Engineer: The target is a KTSC domain-containing protein from Planococcaceae, possibly just one domain of it.

Target sequence: MKLEHIKEILQTVSFYNTVDITQTFSKEDTDHIIVKSVKNTGVLQMTFIQTGQVVFYQSIDQAAEAVEGNLNSSTLM

Starting nanobody, numbered sequentially along the chain: QVQLQESGGGLVQPGGSLRLSCAASGLSGRILAMSWYRQAPGKERELVATTIFVTNGTQYADSVKGRFTISRDNAKNTVSLQMNSLKPEDTAVYYCNLFSYLYGIYSPYWGQGTQVTVSS

Co-folded model of the target and the binder:
């Protein structure tokens, strides 16, 4: 998945932050990341499914790079 | 130059139905989402329903779930809002919103609005 397309998705999730939108990113039919907007803030809450780690991003660019890096990494950490 | 044209508003009795439509023209970028907002007199504009083009997802405000359905016609760049079981509290001006992307710029666009009145 291209970084530009990831940014489009995350920007849309952040913009429509008054409704409960959840976006899942997958690699090879396995879910890796769940993203949602923290209600009324536009802050992105990202859950890394493999580790259970939850990270909050205020920057769309940083969030998108984290998604792209996770999905394209040959060493899933 | 993006233009949004709403139609389908009007006067309806409680329990009735209306179908709103919004047609987009003049778009140079990519549509990311189209949405309906509403604003009642003396209240803030609120998001009612959204259809997300980039994920094919839909979401609704809690106050309209199960009564309203957003749908899109890709061939005509049109979204519709089917409003069933209308209540007096649904009375508002309904605005079409389009969220777009062009060359790194994310832009919302707004229609002029269409009045929906549910008489008690």
């Amino acid at each position: 998945m291209k970084l530009e397309h990831i940014k489009e998705i995350l920007q849309t999730v952040s913009f429509y932050n008054t409704v409960d939108i959840t976006q899942t990113f997958s690699k090879e039919d396995t879910d890796h990341i769940i993203v949602k907007s923290v209600k009324n803030t536009g802050v992105l809450q990202m859950t890394f499914i493999q580790t259970g780690q939850v990270v909050f991003y205020q920057s769309i660019d940083q969030a998108a790079e984290a998604v792209e890096g996770n999905l394209n990494s040959s060493t899933l950490m | 130059q993006v233009q949004l044209q709403e139609s389908g508003g009007g006067l309806v009795q409680p329990g009735g139905s209306l179908r709103l439509s919004c047609a987009a023209s003049g778009l140079s970028g990519r549509i990311l989402a189209m949405s309906w907002y509403r604003q009642a007199p003396g209240k803030e504009r609120e998001l009612v329903a959204t259809t997300i083009f980039v994920t094919n997802g839909t979401q609704y405000a809690d106050s309209v779930k199960g009564r309203f359905t957003i749908s899109r016609d890709n061939a005509k760049n049109t979204v519709s809002l089917q409003m069933n079981s209308l209540k007096p509290e649904d009375t508002a001006v309904y605005y079409c919103n389009l969220f777009s992307y062009l060359y790194g710029i994310y832009s919302p666009y707004w229609g002029q609005g269409t009045q929906v009145t549910v008489s008690s």

Analyst: All structures and outcomes here come from computation, not from experiment.

Engineer: Is L32R bad news for binding?

Analyst: Yes, predicted binding suffers badly. The binder's Leu32, in CDR1, packs against Glu8 on the target's helix. Arginine might seem a natural partner for glutamate, but the variant has no reliable pose. The site may need leucine's compact shape more than a positive charge.

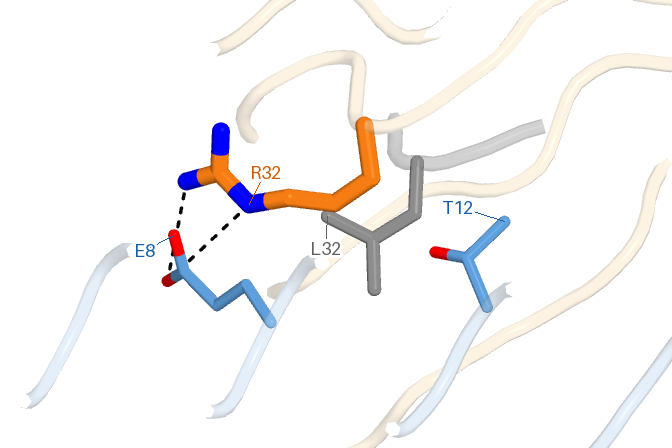
L32R near the target's Glu8 and Thr12, with the old side chain gray, the new one orange and target residues blue. The close-ups each come from a single predicted structure, whose polar contacts are dashed; the description keeps to bonds found in a majority of the models.

Engineer: Does the variant with A33Y and Q59Y enhance binding?

Analyst: No, it greatly reduces predicted binding, and the pose becomes uncertain. In the parent, Ala33 in CDR1 touches the target's Tyr16. Gln59 in CDR2 lies against the target's Val19, Asp20 and Ile21 and hydrogen-bonds to the Asp20 backbone. A bulky ring could crowd either site, but I can't separate the two mutations.

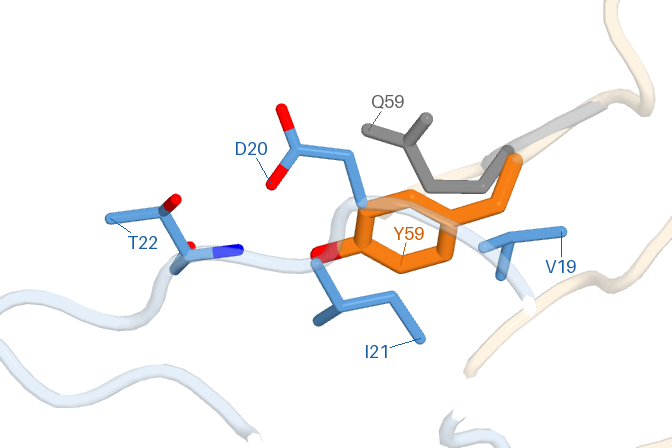
Q59Y laid onto the parent's pose, with the target's Val19, Asp20, Ile21 and Thr22.

Engineer: Does R30V impair binding?

Analyst: Yes, modelled binding is severely impaired. Arg30 in CDR1 packs against the target's Glu8 and forms a salt bridge with it. Valine is short and uncharged, so it cannot make that bridge, which may be why no convincing complex emerges.

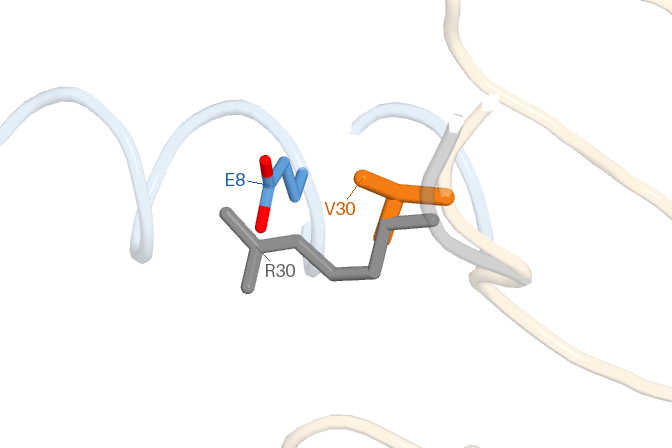
R30V beside the target's Glu8.

Engineer: Would A33L bind any differently from the parent?

Analyst: Yes, far more weakly in the prediction, with no dependable placement on the target. The binder's Ala33 meets the target's Tyr16 with just a methyl group. Both leucine here and tyrosine in the earlier pair add bulk, so I infer that there is little room beside that ring.

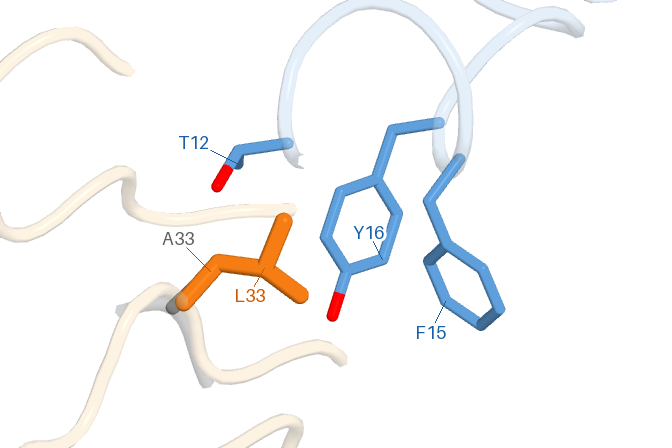
A33L laid onto the parent's pose, with the target's Thr12, Phe15 and Tyr16.

Engineer: Does L32I cost us anything?

Analyst: Yes, a great deal of predicted binding is lost, and the pose is unresolved. Isoleucine matches leucine in size and hydrophobicity but branches closer to the backbone. That could disturb the fit against the target's Glu8 or the shape of CDR1 itself.

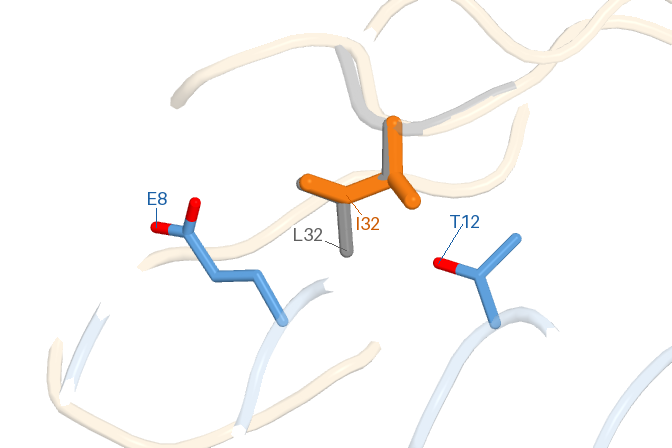
L32I laid onto the parent's pose, with the target's Glu8 and Thr12.

Engineer: Real talk, is F99Y bad news?

Analyst: No, good news: predicted binding rises. The binder's Phe99, in CDR3, packs against the target's Gln11, Thr12, Phe15 and Tyr16. Tyrosine preserves all of that and adds a hydrogen bond to Gln11, a plausible source of the gain. This variant becomes the parent.

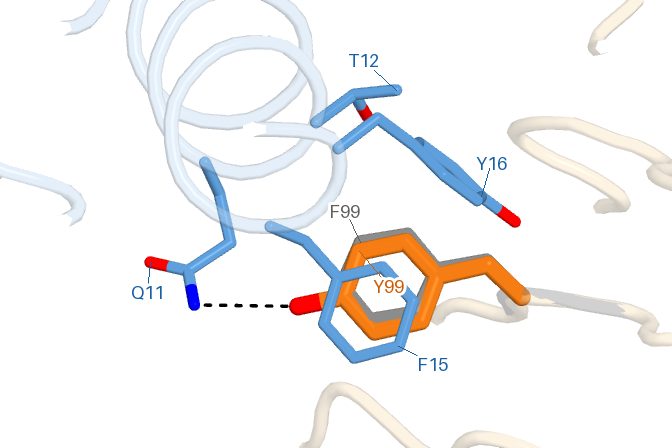
F99Y among the target's Gln11, Thr12, Phe15 and Tyr16.

Engineer: Does the Y106Q variant enhance binding?

Analyst: No, computed binding drops sharply. Tyr106 in CDR3 rests against Glu8 and Gln11 on the target's helix, whereas the glutamine variant has no trustworthy pose. A flexible amide probably cannot replace the broad, rigid face that the ring lays on those side chains.

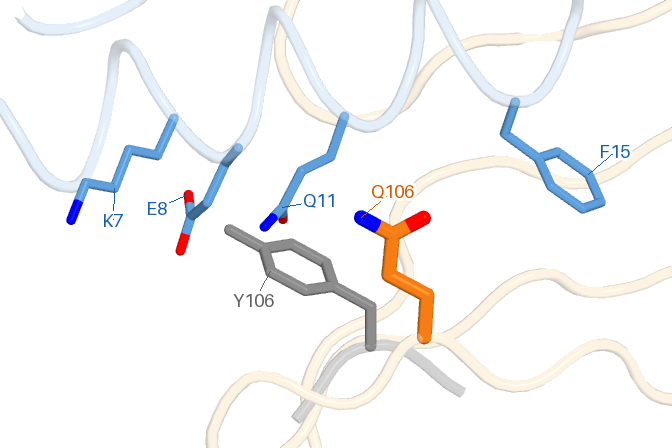
Y106Q with the target's Lys7, Glu8, Gln11 and Phe15.

Engineer: Do I52L and G57T together impair binding?

Analyst: No, they greatly improve predicted binding, and both go into the parent. Both are in CDR2. Leu52 packs against the target's Thr12 and Ile21, as Ile52 did, and position 57 makes no steady contact as either glycine or threonine.

The contacts don't explain the gain. Leucine may fit that patch better, or threonine may stiffen the loop, but neither mutation appears alone.

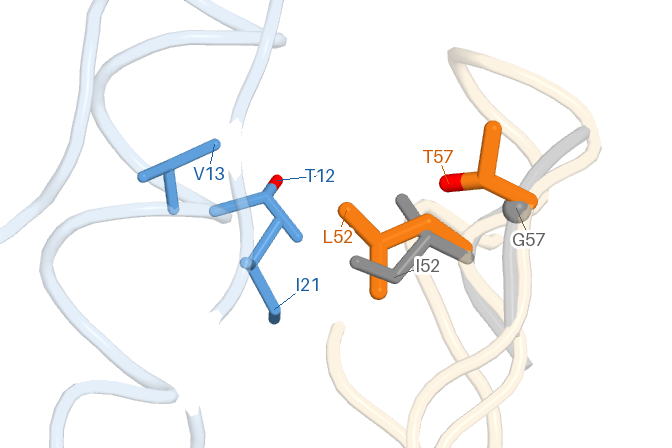
I52L and G57T, with the target's Thr12, Val13 and Ile21.

Engineer: Would L32K with Y101I bind any differently from this parent?

Analyst: Yes, it is expected to bind much more weakly, and its position on the target is unclear. The parent's Leu32 packs against the target's Glu8, while Tyr101 in CDR3 only grazes Glu4 and Glu8. The earlier substitutions at 32 make lysine a suspect, though isoleucine at 101 could contribute.

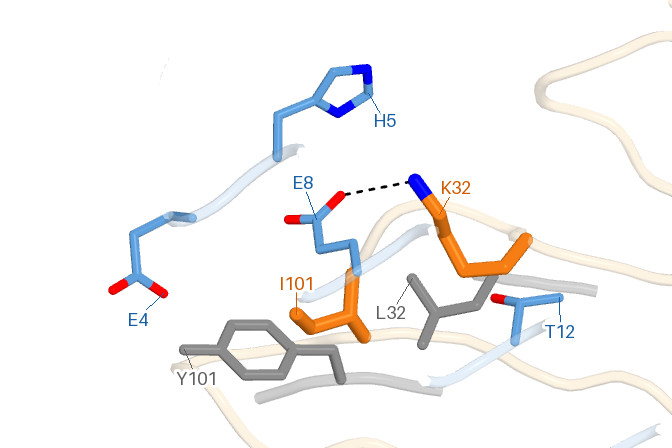
L32K and Y101I near the target's Glu4, His5, Glu8 and Thr12.

Engineer: Do N97L and Y106L cost us anything?

Analyst: Yes, the predicted loss is large. In CDR3, Asn97 hydrogen-bonds to the target's Tyr16, while Leu97 gives that up and packs against Phe15. Leu106 still touches the target's Gln11 but no longer reaches Glu8.

The changes spread, too. The binder's Tyr99 loses its hydrogen bond and packing with Gln11, and its Tyr37 leaves Tyr16 as Thr50 comes into contact there. The hold on the helix seems to loosen, but I can't assign that to one mutation.

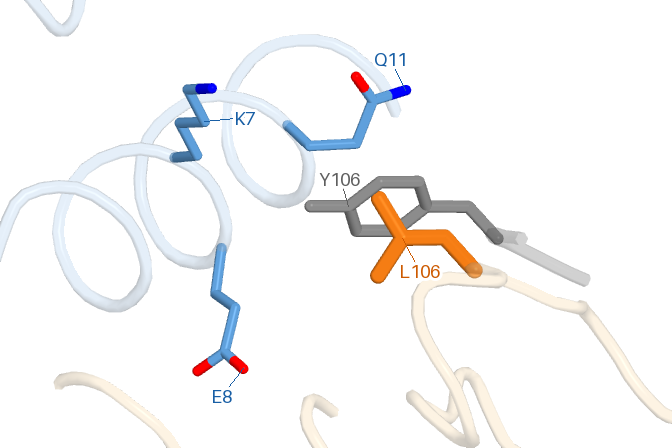
Y106L beside the target's Lys7, Glu8 and Gln11.

Engineer: Is S35N bad news for binding?

Analyst: Yes, modelled binding suffers heavily. The binder's Ser35, in CDR1, both touches and hydrogen-bonds to the target's Tyr16. Asparagine can form hydrogen bonds too, yet no credible pose results. Its larger amide probably doesn't fit where serine's hydroxyl does.

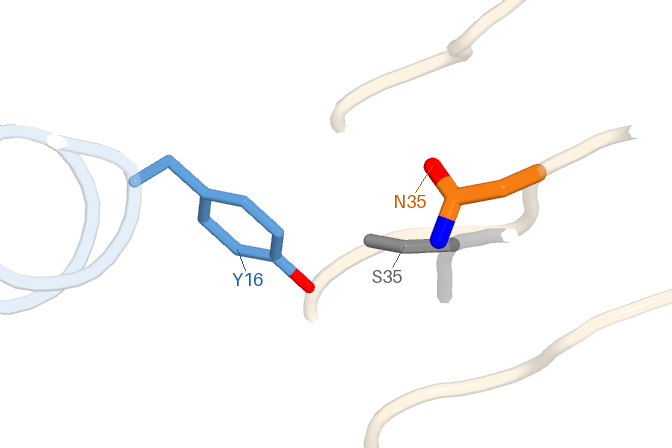
S35N next to the target's Tyr16.

Engineer: Does the Y101S variant enhance binding?

Analyst: Yes, it enhances predicted binding and becomes the parent. The binder's Tyr101 hydrogen-bonded to the target's Glu4 in the starting design, but by now it merely brushes Glu4 and Glu8. Ser101 only skims Glu8. No new contact accounts for the improvement, though a small polar residue may suit this acidic edge better than an underused ring.

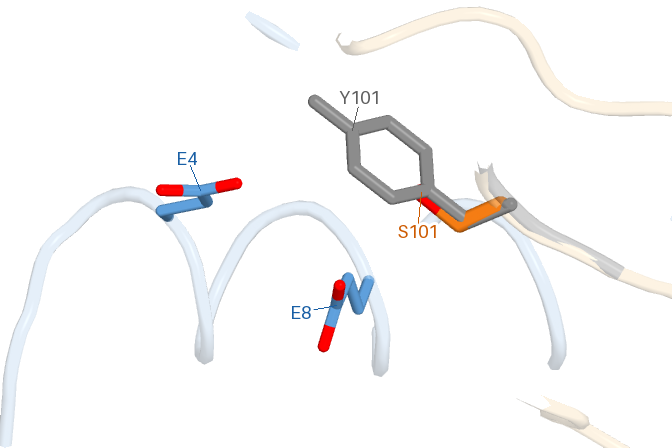
Y101S with the target's Glu4 and Glu8.

Engineer: Does R30K impair binding?

Analyst: No, predicted binding is left essentially intact. Lys30 reproduces Arg30's packing and salt bridge with the target's Glu8. Taken with the valine result, that suggests the position needs a long, positively charged side chain, and either one serves. With no clear gain, the parent keeps arginine.

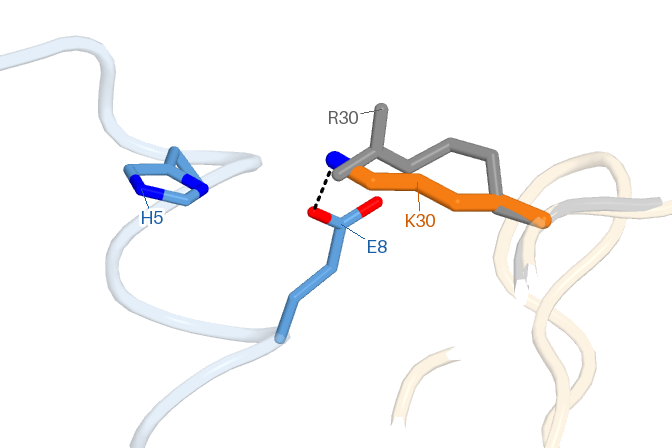
R30K near the target's His5 and Glu8.

Engineer: Would S35M bind any differently from the parent?

Analyst: Yes, much more weakly by prediction, without a well-defined complex. Methionine is longer than serine and lacks the hydroxyl that bonds to the target's Tyr16. Since polar asparagine also fares poorly, small size is probably part of what this position requires.

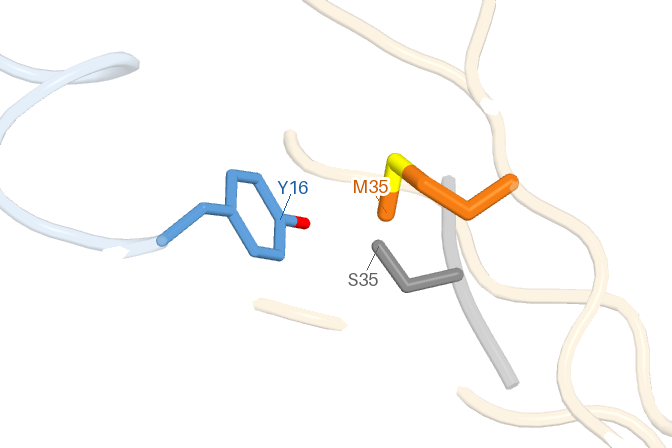
S35M next to the target's Tyr16.

Engineer: Does V54A cost us anything?

Analyst: No real cost; computed binding holds. Val54 in CDR2 packs against the target's Glu8, Ile9 and Thr12, while alanine makes only glancing contact with His5 and Ile9. Meanwhile the binder's Thr55 and Thr57 gain hydrogen bonds to Gln23 on a target strand, which may offset the lost packing. Valine stays in the parent.

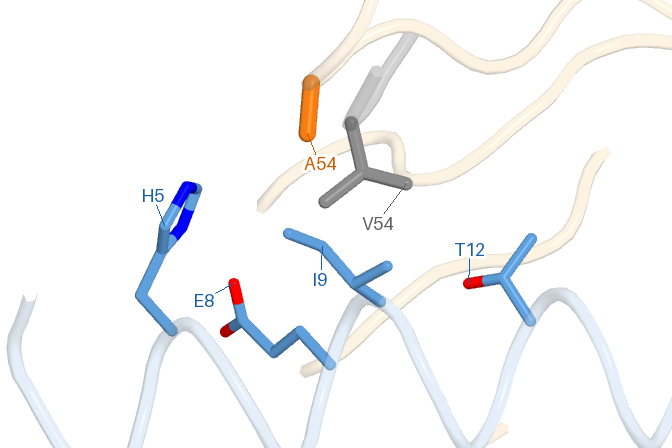
V54A with the target's His5, Glu8, Ile9 and Thr12.

Engineer: Is Y99R bad news?

Analyst: Yes, predicted binding falls steeply. Arg99 still hydrogen-bonds to the target's Gln11 and touches Phe15 and Tyr16, but it loses the ring's packing on Gln11 and Thr12. Around the target's Tyr16, the binder's Ser35 and Tyr37 lose their packing and Asn97 loses its hydrogen bond.

The binder's Thr50 and Leu52 pick up contact with Tyr16, and its Asp62 forms a salt bridge with the target's Lys39, but these apparently don't compensate. I infer that an aromatic ring at 99 helps organize the site.

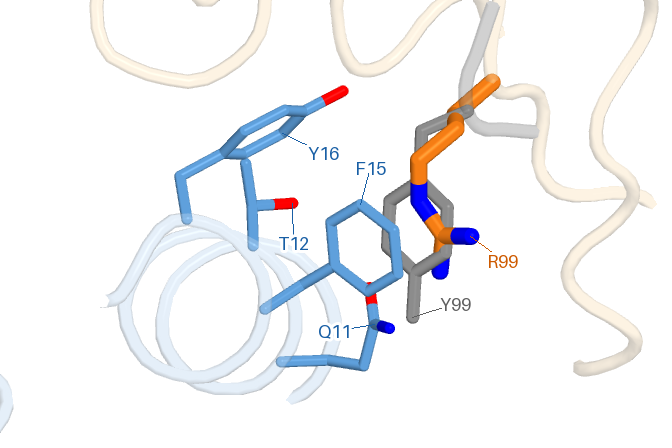
Y99R among the target's Gln11, Thr12, Phe15 and Tyr16.

Engineer: Does the variant with Q59N and N97F enhance binding?

Analyst: No, predicted binding is about unaltered, so the parent stands. The shorter Asn59 no longer packs against the target's Asp20, but it keeps the hydrogen bond to that backbone and the contacts with Val19 and Ile21. Phe97 trades the hydrogen bond to the target's Tyr16 for packing on Phe15.

The binder's Tyr99 loses contact with Thr12 and Tyr16, and Thr50 replaces Tyr37 against Tyr16. Gains and losses may cancel. The Asn97 bond appears dispensable in this combination, so its loss need not explain the earlier result for N97L with Y106L.

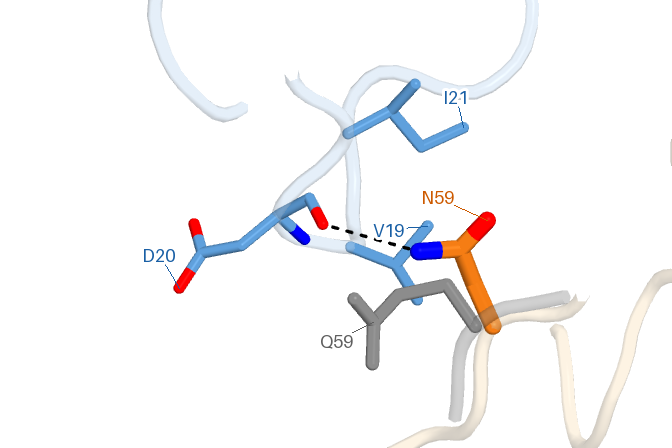
Q59N beside the target's Val19, Asp20 and Ile21.

Engineer: Does L32I impair binding in the current parent?

Analyst: Yes, it is again predicted to impair binding severely. Leu32 still packs against the target's Glu8, and the isoleucine variant again cannot be placed with confidence. The changes in CDR2 and CDR3 don't rescue it, which supports a need for leucine's particular shape.

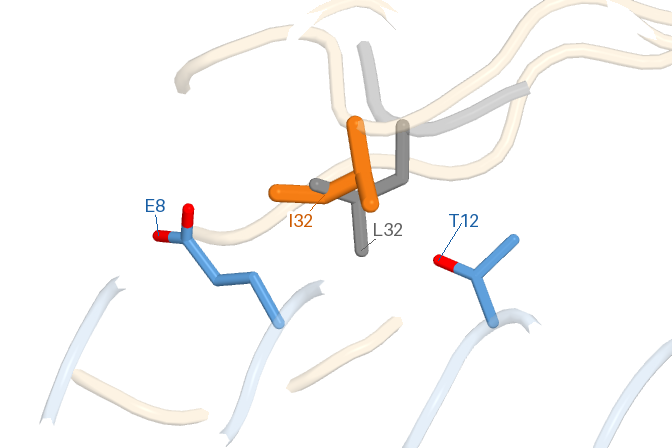
L32I near the target's Glu8 and Thr12.

Engineer: Would Y99F bind any differently from the parent?

Analyst: No, essentially no differently in the prediction. Phe99 loses the hydrogen bond to the target's Gln11 but retains the packing on Gln11, Thr12, Phe15 and Tyr16. The hydroxyl seemed helpful in the starting design, yet it matters little in this parent. Since arginine keeps that bond and does much worse, the ring looks like the main requirement. Tyr99 stays.

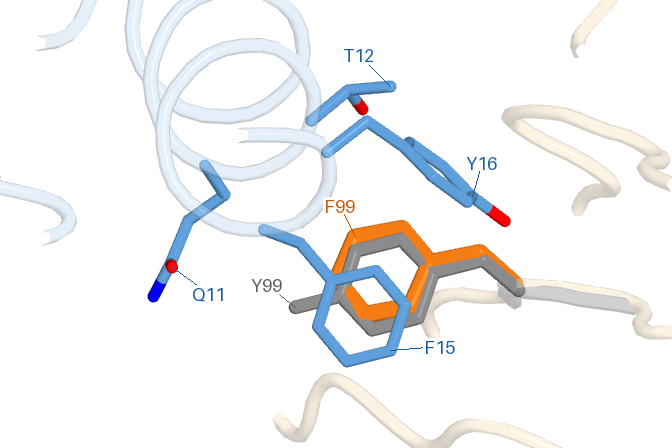
Y99F among the target's Gln11, Thr12, Phe15 and Tyr16.

Engineer: Which design comes out best overall?

Analyst: The one carrying I52L, G57T, F99Y and Y101S. It is predicted to bind far better than the starting nanobody, and its modelled interface is confident.

Final sequence: QVQLQESGGGLVQPGGSLRLSCAASGLSGRILAMSWYRQAPGKERELVATTLFVTNTTQYADSVKGRFTISRDNAKNTVSLQMNSLKPEDTAVYYCNLYSSLYGIYSPYWGQGTQVTVSS

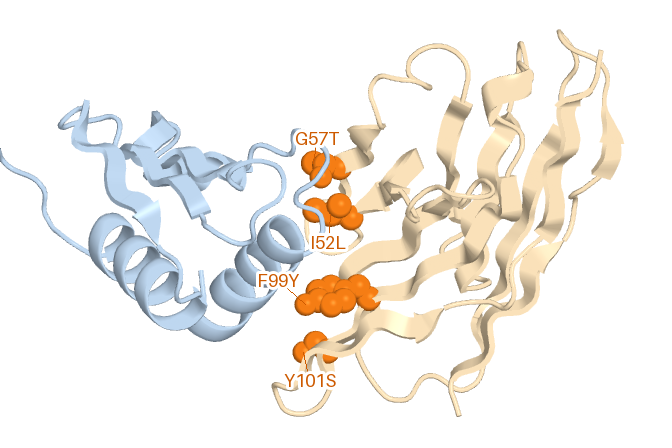
The whole final complex, with the target pale blue, the binder pale orange and side chains that differ from the start as orange spheres.

Engineer: So what does this target want from a binder?

Analyst: The predictions favor covering its helix from Glu8 to Phe15, along with the following loop from Tyr16 to Ile21. Against the helix, they favor a long positive side chain at binder position 30 to pair with Glu8, leucine at 32, tyrosine at 106, and tyrosine or phenylalanine at 99. The binder's Pro108 adds contact with Phe15.

Around the target's Tyr16, they favor small side chains: alanine at binder position 33 and a hydrogen-bonding serine at 35. Framework residues Tyr37 and Leu47 also pack there, though neither is varied. An amide at binder position 59 suits the target's Asp20 backbone. Leu52, against the target's Thr12 and Ile21, is favored as a pair with Thr57, and serine is preferred to tyrosine at the peripheral position 101. Position 54 tolerates alanine, and 97 tolerates phenylalanine when accompanied by Asn59.

The predictions argue against adding bulk at binder positions 33 or 35, removing the charge at 30, giving up the rings at 99 or 106, and replacing Leu32, even with something as similar as isoleucine.